# Antibody design against the tRNA-binding domain of Listeria methionine–tRNA ligase

The target is the tRNA-binding domain of methionine–tRNA ligase from Listeria monocytogenes serotype 4b.

Target sequence: DFDKIDLRVAEVKQVDKVKKADKLLCFQLDLGEGKLRQVLSGIAEFYQPEELIGKKVIVVSNLKPVKLRGLMSEGMILSGEKDGKLSVIEASSALPNGAKVK

Starting antibody Fv, numbered sequentially along each chain: VH: QVQLVQSGAEVKKPGASVKVSCKASGYTFTNYNINWMRQAPGQGLEWMGWIFPDIGDTTYADKFQGRVTFTLDTSISTAYMELSRLRSDDTAVYYCARQRAKGGSDVIAFDIWGQGTLVTVSS VL: DVVMTQSPLSLPVTLGQPASISCRSSQSLLDDFGDDLLHWYLQKPGQSPQLLIYLVSDRFSGVPDRFSGSGSGTDFTLKISRVEAEDVGVYYCMQDLEDPSTFGQGTKLEIK

All structures and binding effects here are computed estimates that await experimental confirmation.

## Design 1

Say we mutate VH phenylalanine 52 to methionine and VL leucine 37 to glutamate. Gain, loss, or no real change in binding?

Prediction: No real change. The starting antibody remains the incumbent, the best design so far.

VH Met52 keeps the contact with target Met72 and adds Pro65. VL Glu37, like the leucine, only grazes target Arg69, despite its complementary charge. Elsewhere, new packing appears while salt bridges to target Lys19 and Lys64 disappear, so gains and losses may cancel.

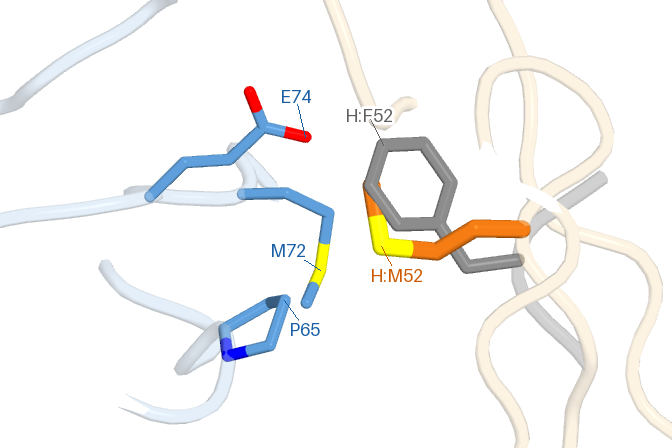
VH phenylalanine 52 (gray) to methionine (orange), with target Pro65, Met72 and Glu74 (blue). Dashes in these pictures mark polar contacts in a single prediction; a bond that most other predictions lack is treated as absent in the text.

## Design 2

A colleague thinks that mutating VH arginine 100 to glycine weakens binding. Is that so?

Prediction: Yes, binding weakens. The incumbent stays.

In CDR-H3, VH Arg100 hydrogen-bonds to the backbone of target Arg69 and rests against Leu71. Glycine removes the side chain and may loosen the loop, but the mutant cannot be placed reliably on the target, so its contacts are unknown.

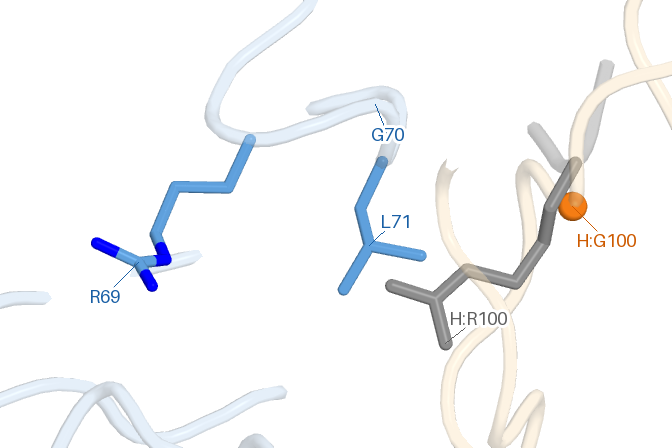
VH arginine 100 to glycine, with target Arg69, Gly70 and Leu71.

## Design 3

Does mutating VH asparagine 33 to methionine, VH aspartate 57 to valine and VH alanine 101 to valine enhance affinity?

Prediction: No, affinity is comparable. None is kept.

VH Met33 settles against target Lys67, which asparagine only brushes. VH Val101 retains its backbone hydrogen bonds and adds packing with target Lys67 and Met72. VH Val57 trades a salt bridge with target Lys64 for contact with Pro65, possibly offsetting the extra packing.

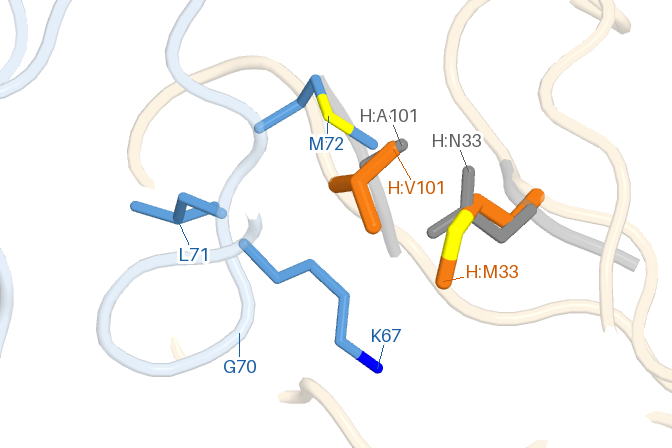
VH alanine 101 to valine and asparagine 33 to methionine, with target Lys67, Gly70, Leu71 and Met72.

## Design 4

Do VH lysine 102 to asparagine, VH isoleucine 108 to glutamate and VL aspartate 96 to tryptophan bring stronger binding?

Prediction: No, binding about matches the incumbent, which stays.

VH Asn102 largely gives up lysine's contact with target Gln38. VH Glu108 gains a salt bridge to target Arg69, while VL Trp96 replaces one to target Lys67 with packing. Two other polar links, to target Lys35 and Lys67, vanish as CDR-H3 gains backbone hydrogen bonds. The exchanges appear to balance.

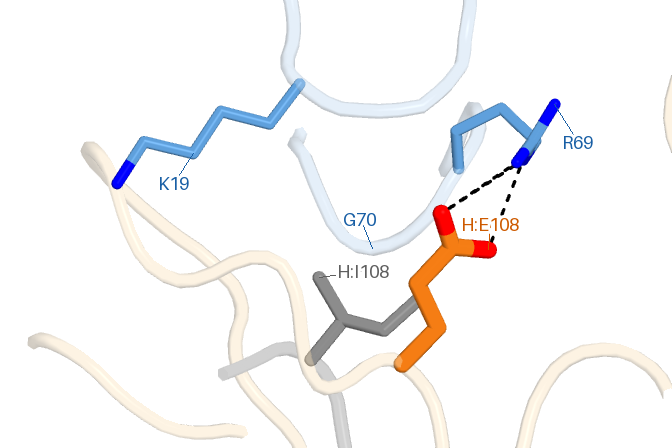
VH isoleucine 108 to glutamate, with target Lys19, Arg69 and Gly70.

## Design 5

Say we mutate VH isoleucine 108 to proline and VL phenylalanine 33 to tyrosine. Gain, loss, or no real change?

Prediction: A large gain. This becomes the incumbent.

VH Pro108 keeps isoleucine's contact with target Arg69 but releases Gly70, which VH Gln99 now meets. In CDR-L1, VL Tyr33 still lies against target Leu24, reaches Lys23 and hydrogen-bonds through its backbone to Arg69. Proline may stiffen CDR-H3 in a suitable shape, though this design cannot separate the two mutations.

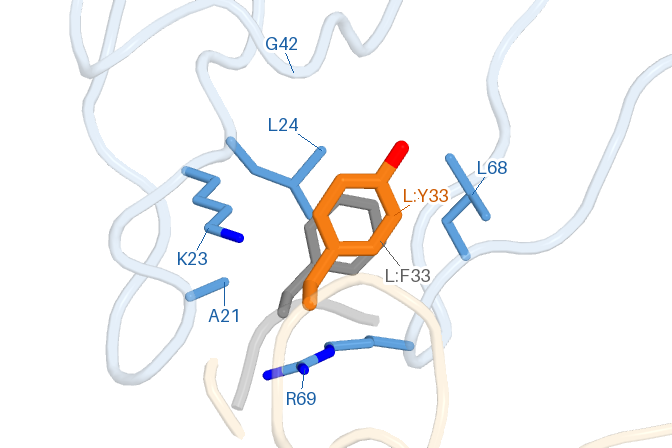
VL phenylalanine 33 to tyrosine, with target residues including Lys23, Leu24 and Arg69.

## Design 6

Is my colleague justified in expecting VH serine 105 to threonine to weaken binding?

Prediction: No, binding is comparable. Serine stays.

Neither residue makes lasting contact with the target from this CDR-H3 position. Although some contacts shift elsewhere, the added methyl group probably has little to act on.

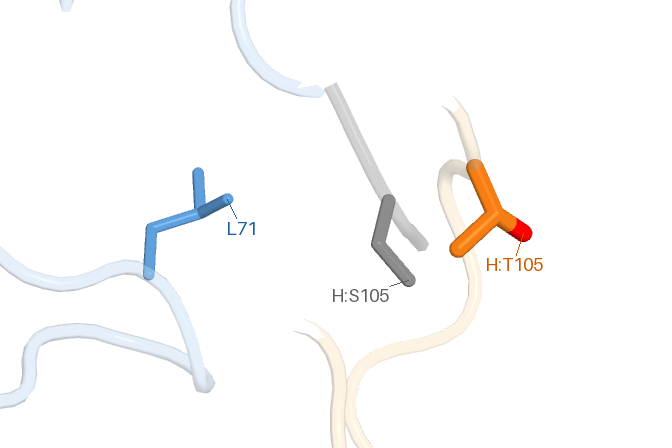
VH serine 105 to threonine, with target Leu71.

## Design 7

Does combining VL tyrosine 33 to phenylalanine with VL aspartate 99 to methionine enhance affinity?

Prediction: No, it is comparable. Neither is kept.

VL Phe33 loses target Lys23 but keeps Leu24 and the backbone bond to Arg69, which needs no hydroxyl. VL position 99 has no stable target contact either way. This hints that VH Pro108 matters more than the tyrosine in design 5, although the second mutation clouds the comparison.

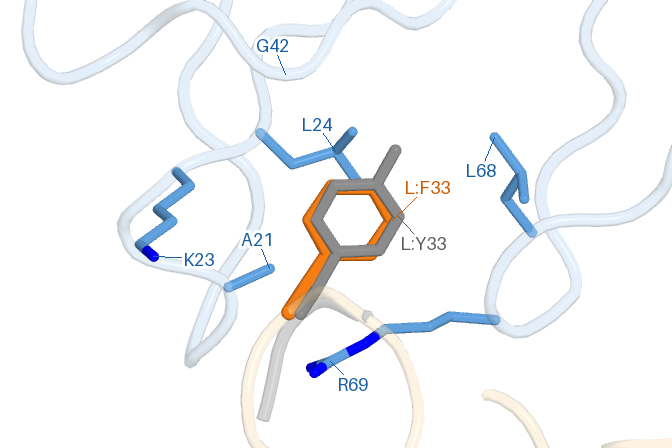
VL tyrosine 33 to phenylalanine, with target residues including Lys23, Leu24 and Arg69.

## Design 8

Does VH alanine 101 to leucine bring stronger binding than the incumbent's?

Prediction: No, binding weakens. Alanine stays.

Leucine preserves the backbone bonds to target Gln38 and Met72 and adds contact with Lys67 and Gly70. However, VH Asn33 and Trp50 lose target Met72, and VH Phe52 loses target Glu74. Valine appears tolerated among the mutations of design 3, so the longer leucine may crowd its neighbors.

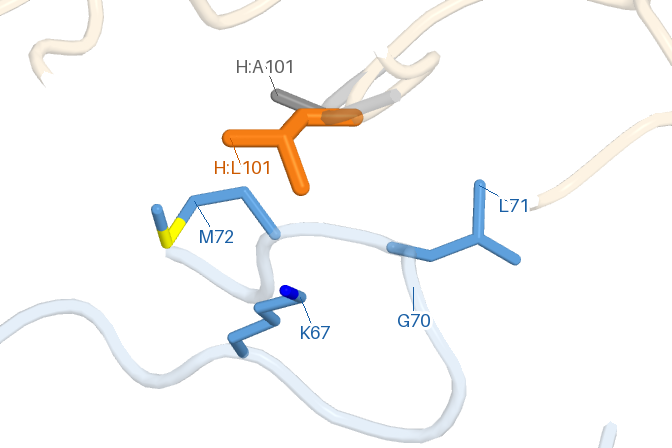
VH alanine 101 to leucine, with target Lys67, Gly70, Leu71 and Met72.

## Design 9

Suppose we mutate VH phenylalanine 52 to tyrosine and VH proline 108 to isoleucine. Gain, loss, or no real change?

Prediction: Loss. The incumbent stays.

VH Tyr52 keeps the ring's contacts and adds a hydrogen bond to target Glu74. VH Ile108 regains target Gly70 while VH Gln99 loses it, and the backbone bond from VL Tyr33 to target Arg69 disappears. These changes undo part of design 5, making proline's removal the likelier cause.

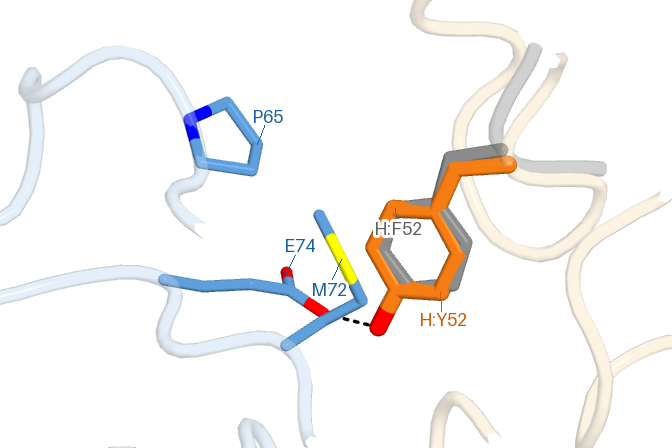
VH phenylalanine 52 to tyrosine, with target Pro65, Met72 and Glu74.

## Design 10

A colleague expects poorer binding from VH aspartate 54 to asparagine, VH glycine 103 to isoleucine and VH proline 108 to isoleucine. Do you agree?

Prediction: Yes, binding is poorer. None is kept.

VH Asn54 gives up a salt bridge with target Lys35 but replaces a like-charge encounter with Glu74 by a hydrogen bond. VH Ile103 adds contact with target Asp16 and Cys26. VH Ile108 meets target Gly70 instead of Arg69. As in design 9, losing proline may outweigh the new contacts.

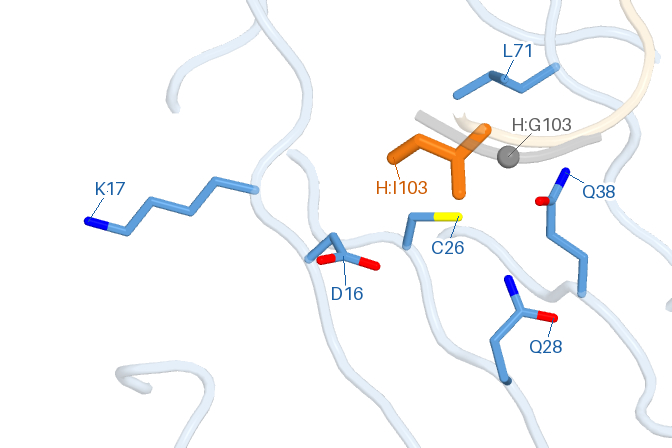
VH glycine 103 to isoleucine, with target residues including Asp16, Cys26 and Gln38.

## Design 11

Do VH asparagine 33 to phenylalanine, VH phenylalanine 52 to tyrosine and VH aspartate 54 to asparagine enhance affinity?

Prediction: Yes, slightly. All three enter the incumbent.

VH Phe33 spans target Lys67 and Met72, where asparagine meets only Met72. VH Tyr52 keeps target Met72 but loses Pro65 and Glu74. VH Asn54 only skims target Lys35 and Glu74, shedding both an attraction and a likely repulsion. Broader packing or charge relief could explain the small gain.

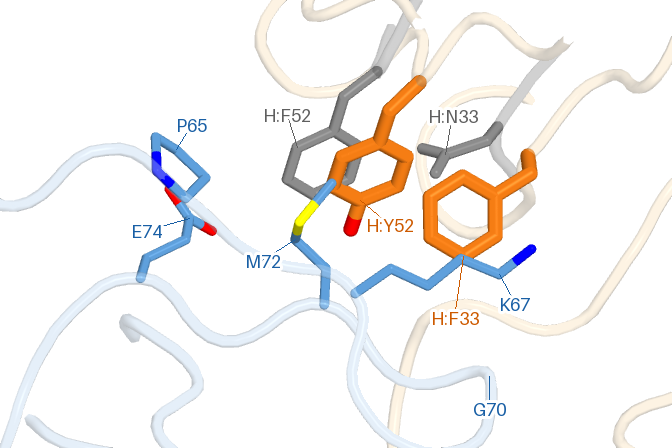
VH asparagine 33 to phenylalanine and phenylalanine 52 to tyrosine, with target Pro65, Lys67, Gly70, Met72 and Glu74.

## Design 12

Does VL aspartate 99 to methionine, on its own, strengthen binding?

Prediction: No, binding weakens. Aspartate stays.

Neither side chain engages the target steadily from this CDR-L3 position. Elsewhere, VL Tyr33 shifts its packing from target Arg69 to Lys23. The contacts do not explain the loss, or why design 7 accommodates the same mutation.

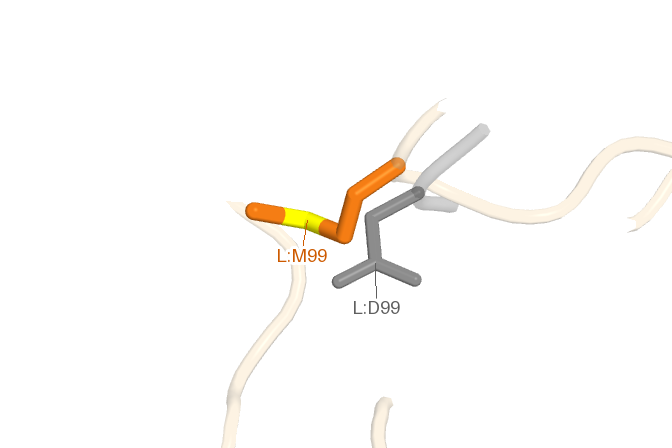
VL aspartate 99 to methionine, with no target residue near enough to draw.

## Design 13

Say we mutate VH phenylalanine 33 to asparagine. Gain, loss, or no real change?

Prediction: No real change. Phenylalanine stays.

VH Asn33 holds target Met72 but loses Lys67. Meanwhile VH Tyr52 hydrogen-bonds to target Glu74, and the VH Asn54 backbone to target Lys35. These bonds may compensate, and the ring in CDR-H1 seems dispensable.

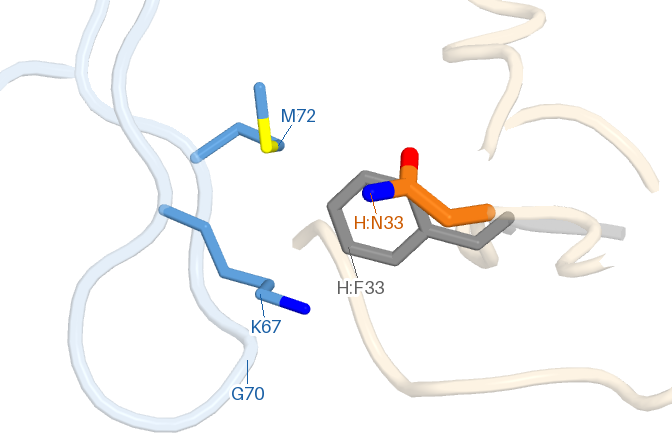
VH phenylalanine 33 to asparagine, with target Lys67, Gly70 and Met72.

## Design 14

Is it true, as my colleague thinks, that VH glycine 103 to isoleucine alone weakens binding?

Prediction: No, binding is stronger. This becomes the incumbent.

VH Ile103 keeps the backbone bond to target Gln38 and nestles against Asp16, Cys26 and Leu71 on the target's strands. Its nonpolar side chain probably covers surface that glycine leaves bare. The loss in design 10 therefore likely reflects the accompanying mutations or the different background.

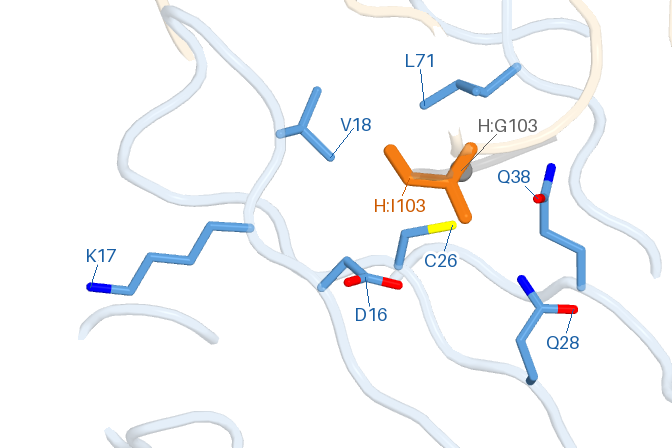
VH glycine 103 to isoleucine, with target residues including Asp16, Cys26, Gln38 and Leu71.

## What this target wants

Design 14 is the overall best, predicted to bind far better than the start, with moderate confidence in its modelled interface. It carries forward VH Phe33, Tyr52, Asn54, Ile103 and Pro108, and VL Tyr33.

Final sequence: VH: QVQLVQSGAEVKKPGASVKVSCKASGYTFTNYFINWMRQAPGQGLEWMGWIYPNIGDTTYADKFQGRVTFTLDTSISTAYMELSRLRSDDTAVYYCARQRAKIGSDVPAFDIWGQGTLVTVSS VL: DVVMTQSPLSLPVTLGQPASISCRSSQSLLDDYGDDLLHWYLQKPGQSPQLLIYLVSDRFSGVPDRFSGSGSGTDFTLKISRVEAEDVGVYYCMQDLEDPSTFGQGTKLEIK

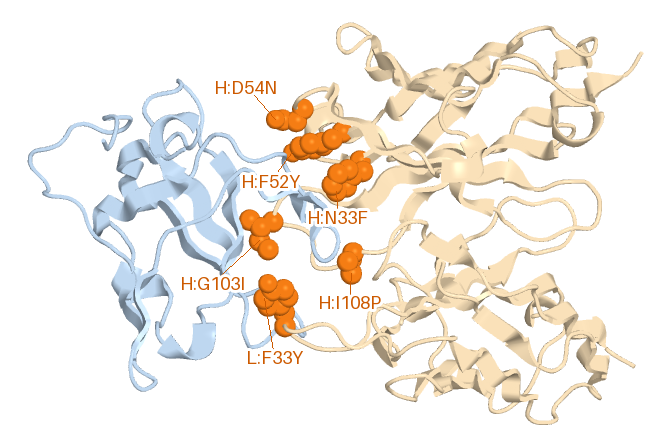
The final complex, with the target pale blue, the binder pale orange and side chains differing from the start as orange spheres.

The predictions favor a CDR-H3 fitted against target Gln38 and the stretch from Arg69 to Met72. In VH, that means arginine at 100 to bond with the target backbone, a compact residue at 101, nonpolar isoleucine at 103 and probably proline at 108, though proline is never tested alone.

Around this core, the favored models place VH Trp50 and Tyr52 against target Met72, and an aromatic ring at VL 33 against target Leu24. Aspartates meet the target's positive charges: VH 57 pairs with Lys64, VL 31 with Arg69, VL 58 with Lys19 and Lys20, and VL 96 with Lys67. VH 33, 52 and 57 and VL 96 appear to tolerate alternatives.

The predictions argue against glycine at VH 100, leucine at VH 101, methionine at VL 99 on its own, and probably a return to isoleucine at VH 108. Extra bulk seems most useful where it reaches uncovered target surface without displacing its neighbors.